The binder covers a mostly helical surface of a DUF3806 domain-containing protein, where nonpolar side chains lie among charged and polar ones.

Target sequence: MNQLKAIEENAELVINGVGRMCGVQLDYDEKSVEWLDGYIKRNRKDFDEKTVEKMTNILGSFLGECIRRNFGGEWKISENGFGIIFDSKNAVYPFAKTEKHLRNGSEDSIVGLYKMIPVVFNK

The starting binder, a nanobody: QVQLQESGGGLVQAGGSLRLSCAASGRTGSFIIMGWFRQAPGKEREFVATVHWPSGRAVYADFVKGRFTLSRDNAKNMVYLQMNSLKPEDTAVYYCGALEIVDVYNQVYLKDYWGQGTQVTVSS

Here is the predicted structure of the unmutated complex.
């Protein structure tokens, strides 16, 4: 319960902090995931290791909340890590994906993950 | 703990220039975005220009493109807004804002800070 509340609070801070400070209106939708994908692309190489860790937590919370609110699923700890579990076969791991995008670039794009969910999980 | 102090506001004739400064003190974490917003009487606070601190990349509201330039002094934790070709509609209280990543008890969150504002008045 505390962890879910922290995730929701961090997701709101992406909208009211990062978005507002960049002059953009963000919501929990695909358009905002696309904006955030661009934000990572533009800024990732200037983040040091500590910033990557912190931004993973914050931006991963937002990505996960976009997924949960629009496609469903439930935040759970599994043997594969902390993620959004849809069923026994279908899960995504927004924090891991966000970290990979920050570290590796567009080959691990967060918008790529977001867009594949309705296609692959029949949502 | 973090304090933002604006300076450089004042009265100027249309077509004139002003330079706003904002100094940050009491910082305990890492700024990621810092810059300027403004609020005219009876209106909501609106985005003017900010810099992404790690990269130095600035973004500007459409209405100030070409007239305002944002710069920073990373070593002094300062941002500056050079305002040229000022118009009466630029009259507002200008607020410095900053977004900081804060790490408290092994938890990470974002914290925003705002200055008290500095009045800019552009007469025709």
């Amino acid at each position: 319960m505390n962890q879910l509340k922290a995730i929701e609070e961090n997701a709101e801070l992406v909208i009211n902090g990062v978005g507002r400070m960049c002059g953009v209106q963000l919501d929990y939708d695909e358009k905002s995931v696309e904006w955030l994908d661009g934000y990572i692309k533009r800024n990732r190489k200037d983040f040091d290791e500590k910033t990557v860790e912190k931004m993973t937590n914050i931006l991963g919370s937002f990505l996960g909340e976009c997924i949960r609110r629009n496609f469903g699923g439930e935040w759970k700890i599994s043997e594969n890590g902390f993620g959004i579990i849809f069923d026994s076969k279908n899960a995504v791991y927004p924090f891991a994906k966000t970290e990979k995008h920050l570290r590796n670039g567009s080959e691990d794009s967060i918008v790529g993950l977001y867009k594949m969910i309705p296609v692959v999980f029949n949502k | 703990q973090v304090q933002l102090q604006e300076s450089g506001g004042g009265l100027v004739q249309a077509g004139g220039s002003l330079r706003l400064s904002c100094a940050a003190s009491g910082r305990t974490g890492s700024f990621i975005i810092m810059g300027w917003f403004r609020q005219a009487p009876g209106k909501e606070r609106e985005f003017v220009a900010t810099v992404h601190w790690p990269s130095g990349r600035a973004v500007y509201a459409d209405f100030v493109k070409g007239r305002f330039t944002l710069s920073r002094d990373n070593a002094k934790n300062m941002v500056y807004l050079q305002m040229n070709s000022l118009k009466p509609e630029d009259t507002a209280v200008y607020y410095c804002g900053a977004l900081e990543i804060v790490d408290v008890y092994n938890q990470v969150y974002l914290k925003d800070y705002w200055g008290q504002g500095t009045q800019v008045t552009v007469s025709s």

Residues are numbered sequentially along each chain, not by an antibody scheme. All structures and effects on binding here are a model's presumably reasonable guesses, not measurements. Each trial alters the best design so far, called the template.

## Trial 1: position 99

What does histidine in place of Leu99, in CDR3, do? Predicted affinity falls sharply. Leucine lies against the target's Gly17, Val18 and Met21, whereas the variant cannot be placed reliably. A polar ring probably suits this greasy patch poorly.

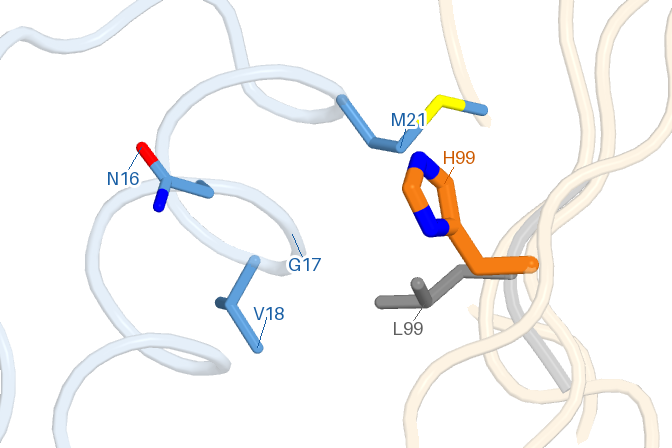
Histidine in place of Leu99, with the old side chain gray, the new one orange, and target residues, including Gly17, Val18 and Met21, blue. Dashes in these pictures mark polar contacts in a single prediction; only those that persist from model to model count as bonds in the text.

## Trial 2: positions 101 and 110

How about threonine in place of Ile101 and tyrosine in place of Leu110, both in CDR3? The pair is expected to hurt badly. Ile101 meets the target's Lys54 and Met55, and Leu110 its Leu13 and Ile58. No trustworthy complex emerges for the variant; either substitution could spoil nonpolar packing.

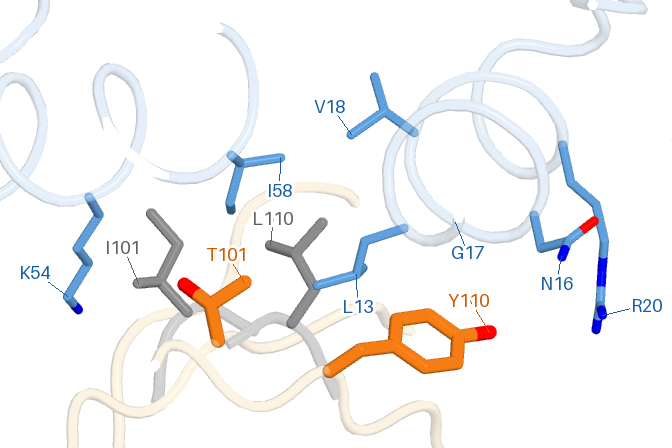
Tyrosine in place of Leu110 and threonine in place of Ile101, with target Leu13, Lys54 and Ile58.

## Trial 3: positions 32, 99 and 108

What if histidine in place of Leu99 comes with tryptophan in place of Ile32 (CDR1) and threonine in place of Val108 (CDR3)? Predicted affinity decreases greatly. Ile32 only grazes target Tyr39, while Val108 rests on target Lys54 and Ile58. The new contacts are uncertain, but the histidine, damaging by itself, may be explanation enough.

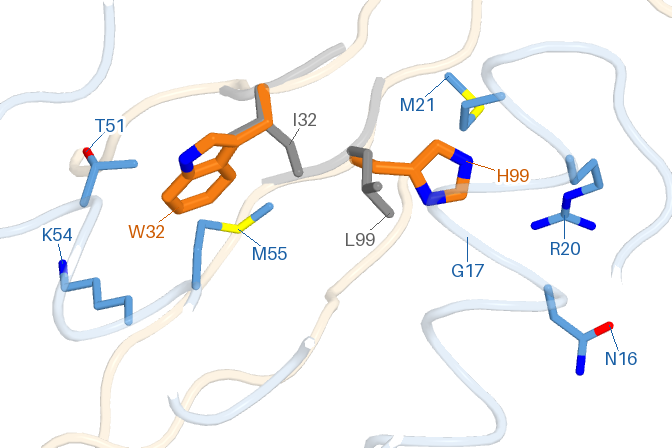
Histidine in place of Leu99 and tryptophan in place of Ile32, overlaid on the template's pose, with target Gly17, Met21 and Met55.

## Trial 4: positions 55, 98 and 110

Take asparagine in place of Ser55 (CDR2), tyrosine in place of Ala98 (CDR3) and glutamate in place of Leu110: which way does it go? Predicted affinity falls steeply. Ser55 touches target Asp46 and Ala98 skims target Met21, but the variant has no dependable placement. A charge beside the target's Leu13 and Ile58 is one plausible cost.

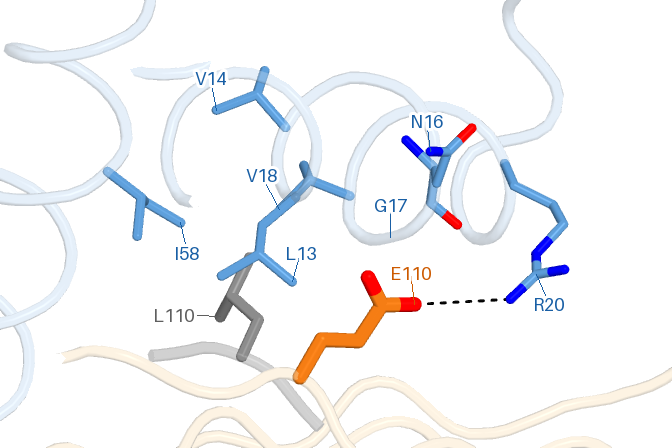
Glutamate in place of Leu110, with target Leu13, Val18 and Ile58.

## Trial 5: positions 52 and 103

What follows from glutamate in place of both His52 (CDR2) and Asp103 (CDR3)? Predicted affinity increases, and both enter the template. His52 hydrogen-bonds to the target's Tyr39 and Asn43. Glu52 keeps the Asn43 bond, leans on Tyr39 and adds a salt bridge to target Arg42. Since Glu103 loosens its contact with target Lys54, the new charge pair seems the likelier cause.

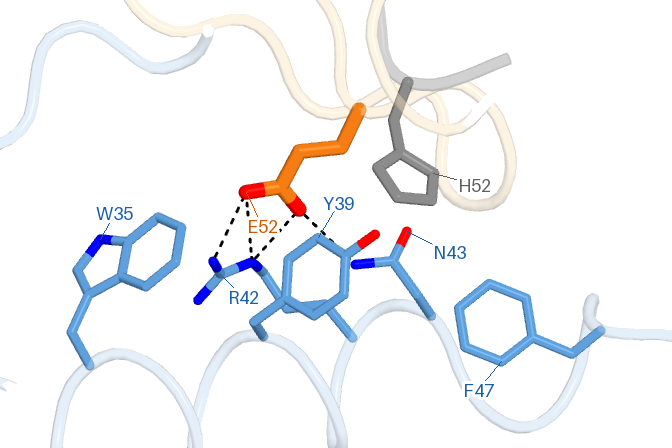
Glutamate in place of His52, with target Tyr39, Arg42 and Asn43.

## Trial 6: positions 55 and 110

How does this template take proline in place of Ser55 and tryptophan in place of Leu110? They are expected to reduce affinity greatly. Ser55 now hydrogen-bonds to target Asn43 through backbone and side chain, and proline has neither an amide hydrogen nor a hydroxyl. Tryptophan may crowd target Leu13 and Ile58. Without a reliable complex, both ideas remain conjecture.

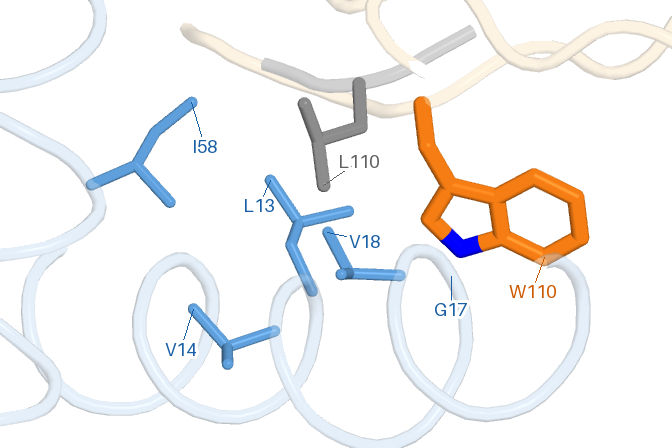
Tryptophan in place of Leu110, with target Leu13, Val14 and Ile58.

## Trial 7: positions 32 and 108

What would you expect of leucine in place of Ile32 and proline in place of Val108? Predicted affinity rises, so both stay. Ile32 only brushes target Val18 and Tyr39, whereas Leu32 settles against target Met55. Pro108 keeps valine's current contacts with target Lys54 and Asn57 and adds Ile58, which the binder's Ile101 releases. Better packing or a stiffer loop may contribute.

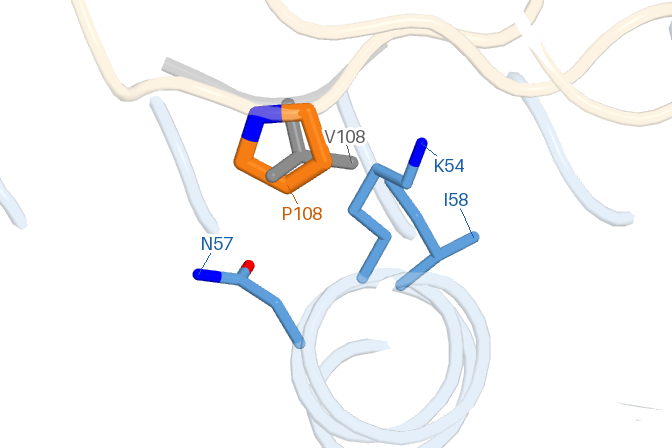
Proline in place of Val108, with target Lys54, Asn57 and Ile58.

## Trial 8: positions 100, 101 and 107

Within CDR3, what comes of leucine in place of both Glu100 and Ile101, plus arginine in place of Gln107? The set is expected to help and is carried forward. Leu101 retains target Lys54 and Met55 and also reaches Thr51, perhaps because it branches farther from the backbone. Position 100 has no lasting target contact either way, and Arg107 just grazes target Met1.

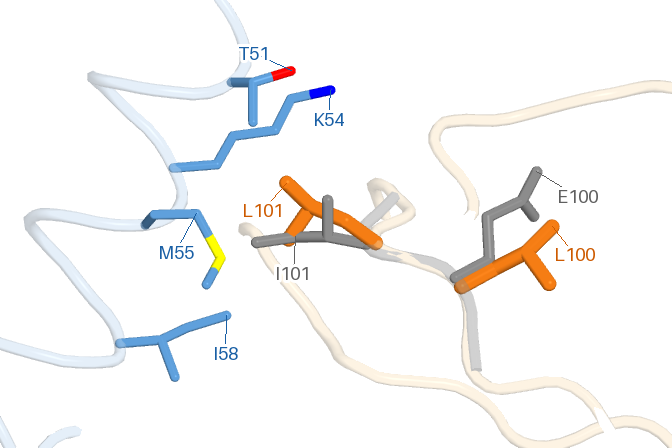
Leucine in place of Ile101 and Glu100, with target Thr51, Lys54 and Met55.

## Trial 9: positions 32 and 101

Does valine in place of Leu32, with phenylalanine in place of Leu101, help or hurt? Predicted affinity falls a long way. Position 32 exchanges target Met55 for Tyr39, and position 101 exchanges target Thr51 for Ile58. The binder's Val59, Glu103 and Pro108 also lose contacts, suggesting that the redistributed bulk disturbs the wider fit.

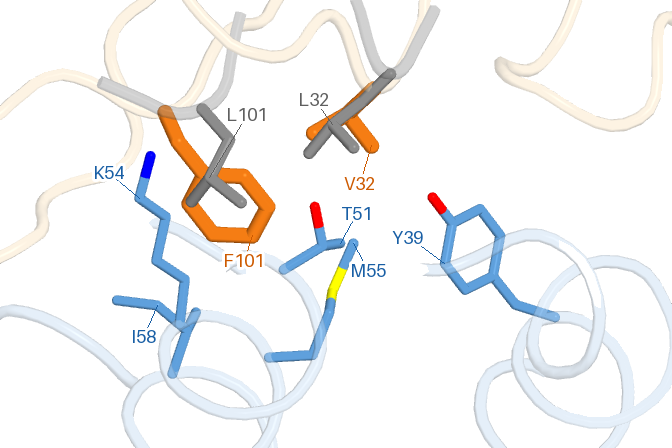
Phenylalanine in place of Leu101 and valine in place of Leu32, with target Tyr39, Met55 and Ile58.

## Trial 10: positions 30, 50 and 107

And threonine in place of Ser30 (CDR1), asparagine in place of Thr50 (CDR2) and valine in place of Arg107? Predicted affinity decreases. Position 30 keeps its hydrogen bond to target Thr51, and position 107 gives up only a faint contact. Thr50, however, rests on target Met21 and hydrogen-bonds to its backbone, while Asn50 hardly reaches it, which is probably the main loss.

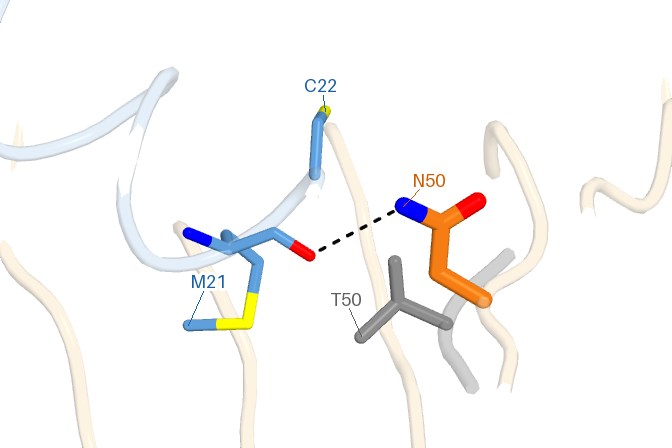
Asparagine in place of Thr50, with target Met21 and Cys22.

## Trial 11: position 109

What happens with threonine in place of Tyr109, in CDR3? This substitution is expected to enhance affinity and joins the template. Tyrosine lies against target Leu13, while threonine merely skims Leu13 and Ile58, so local contacts do not explain the gain. The binder may seat differently: its Ser55 and Arg107 gain packing against target Asn43 and Met1, respectively.

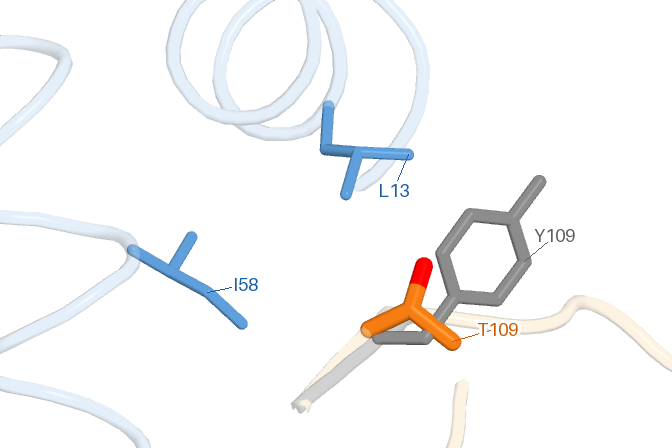
Threonine in place of Tyr109, with target Leu13 and Ile58.

## Trial 12: positions 31, 57 and 107

Where do isoleucine in place of Phe31 (CDR1), asparagine in place of Arg57 (CDR2) and lysine in place of Arg107 lead? Predicted affinity increases, and all three are kept. The binder's Arg57 holds a positive charge near target Arg42; asparagine preserves the contact and presumably relieves repulsion. Position 31 makes no steady contact before or after. The gain comes despite position 107 losing target Met1 and a salt bridge to target Glu9.

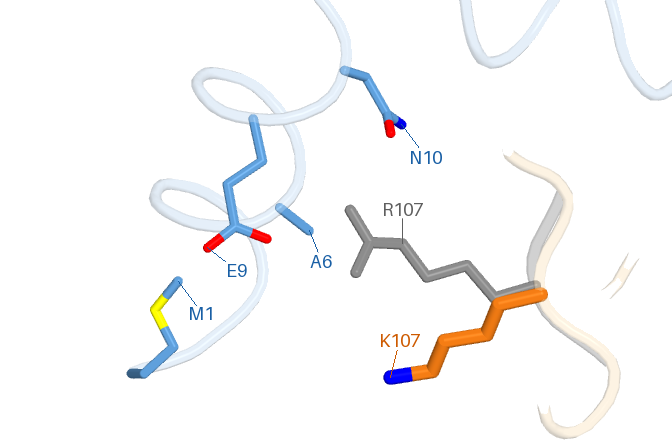
Lysine in place of Arg107, with target Met1 and Glu9.

## Trial 13: positions 50, 109 and 110

How do asparagine in place of Thr50, valine in place of Thr109 and alanine in place of Leu110 fare? They are expected to hurt severely. Asn50 keeps the backbone hydrogen bond to target Met21 but loses the packing. Val109 gains target Leu13, yet Ala110 scarcely reaches Leu13 and Ile58, probably leaving leucine's nonpolar patch underfilled.

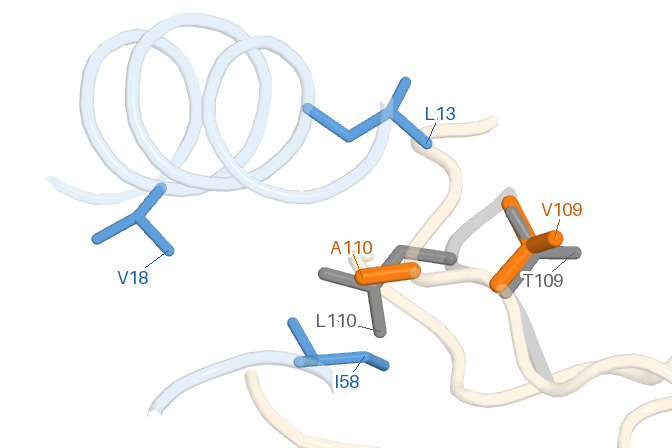
Alanine in place of Leu110 and valine in place of Thr109, with target Leu13 and Ile58.

## Trial 14: positions 32, 52 and 108

What of valine in place of Leu32, glutamine in place of Glu52 and isoleucine in place of Pro108? Predicted affinity falls. Val32 still meets target Met55, while Ile108 lets go of target Asn57. Neutral Gln52 keeps the hydrogen bond to target Asn43 but forfeits the Arg42 salt bridge, and the binder's Glu103 loses its bridge to target Lys54. Lost charge pairing plausibly matters.

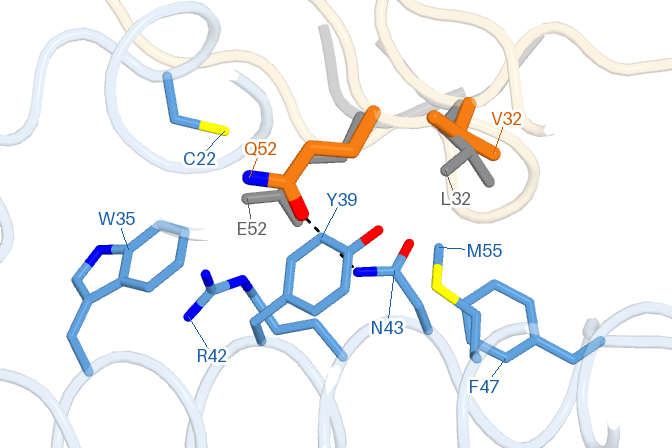
Glutamine in place of Glu52 and valine in place of Leu32, with target Arg42, Asn43 and Met55.

## Trial 15: positions 57, 110 and 112

Give the binder serine in place of Asn57 and proline in place of both Leu110 and Asp112 (CDR3): what then? This is expected to reduce affinity. Ser57 nearly loses target Arg42, and Pro112 drops aspartate's salt bridge to target Arg20. Pro110 still contacts target Leu13 and Ile58, so the cost may lie in those other losses or in loop strain.

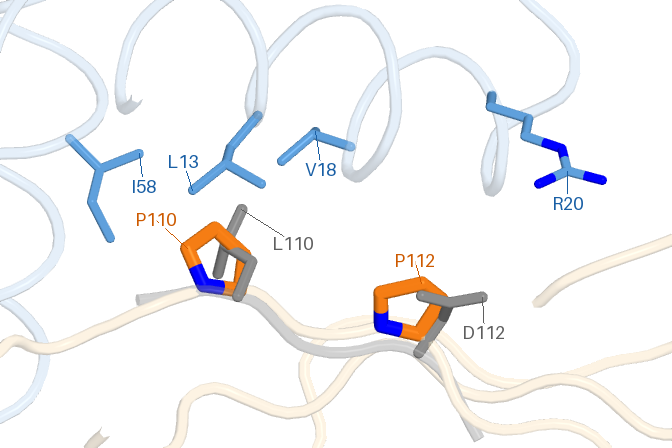
Proline in place of Leu110 and Asp112, with target Leu13, Arg20 and Ile58.

## Trial 16: positions 52 and 109

What does aspartate in place of both Glu52 and Thr109 bring? Predicted affinity holds about level, and the template stands. Asp52 gives up packing against target Cys22 and Tyr39 but retains the Arg42 salt bridge and Asn43 hydrogen bond, suggesting that charge counts more than length here. Asp109, like threonine, only brushes target Leu13 and Ile58.

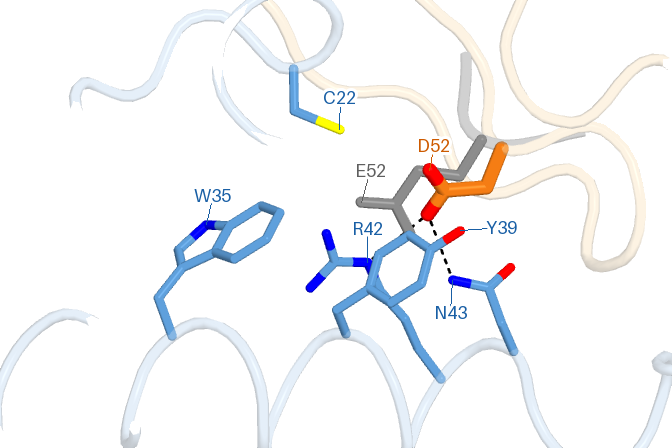
Aspartate in place of Glu52, with target Tyr39, Arg42 and Asn43.

## Trial 17: positions 33, 101 and 112

How would you judge asparagine in place of Ile33 (CDR1), arginine in place of Leu101 and serine in place of Asp112? Predicted affinity decreases. Asn33 hydrogen-bonds to the backbone of target Met21 but abandons Val18 and Cys22. Arg101 forms a salt bridge with target Asp48 and a hydrogen bond with Thr51 while leaving Lys54 and Met55. Ser112 loses the bridge to target Arg20. The new polar bonds apparently cannot repay these losses.

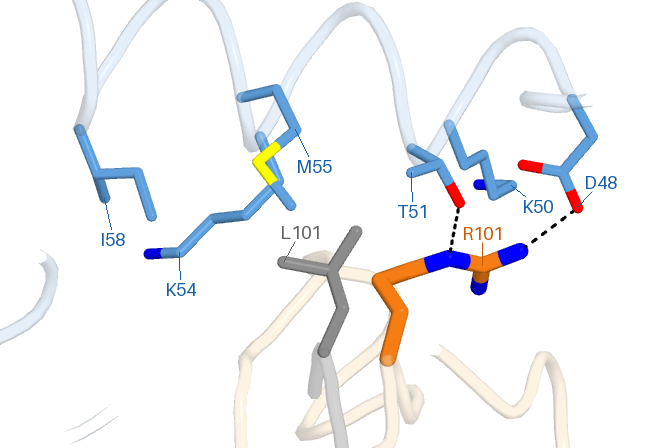
Arginine in place of Leu101, with target Asp48, Thr51 and Met55.

## What this target wants

The best design is the template from trial 12, with a confidently modelled interface and predicted affinity far above the start. It carries Ile31, Leu32, Glu52, Asn57, Leu100, Leu101, Glu103, Lys107, Pro108 and Thr109.

Its sequence: QVQLQESGGGLVQAGGSLRLSCAASGRTGSILIMGWFRQAPGKEREFVATVEWPSGNAVYADFVKGRFTLSRDNAKNMVYLQMNSLKPEDTAVYYCGALLLVEVYNKPTLKDYWGQGTQVTVSS

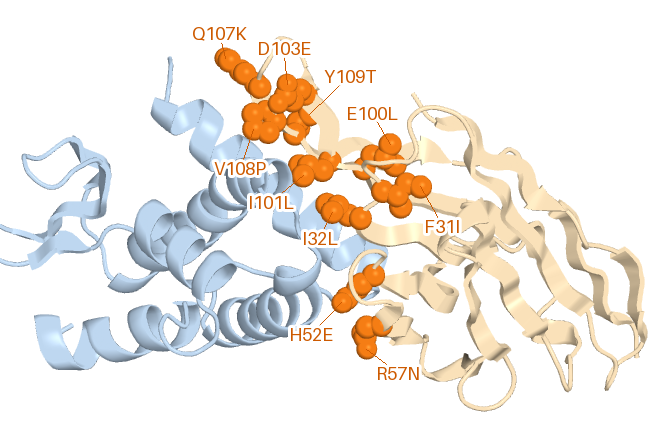
The final complex, with the target pale blue, the binder pale orange and side chains that differ from the start as orange spheres.

The predictions favor an aliphatic core on the binder: Ile33 and Leu99 over target Val18 and Met21, Leu32 and Leu101 on target Met55, and Leu110 on target Leu13 and Ile58. The binder's Thr50 adds packing and a hydrogen bond at target Met21, which the framework's Phe37 and Trp114 also cover.

Around that core, they favor acids at binder positions 52, 103 and 112, facing target Arg42, Lys54 and Arg20, with a neutral residue at binder position 57 and serine at 55 to bond with target Asn43.

They disfavor histidine at binder position 99 and prefer threonine to tyrosine at 109. Polar or aromatic residues at 101, asparagine at 50 and replacements for Leu110 also look best avoided, though these changes always come with other substitutions, so their separate costs remain inferred.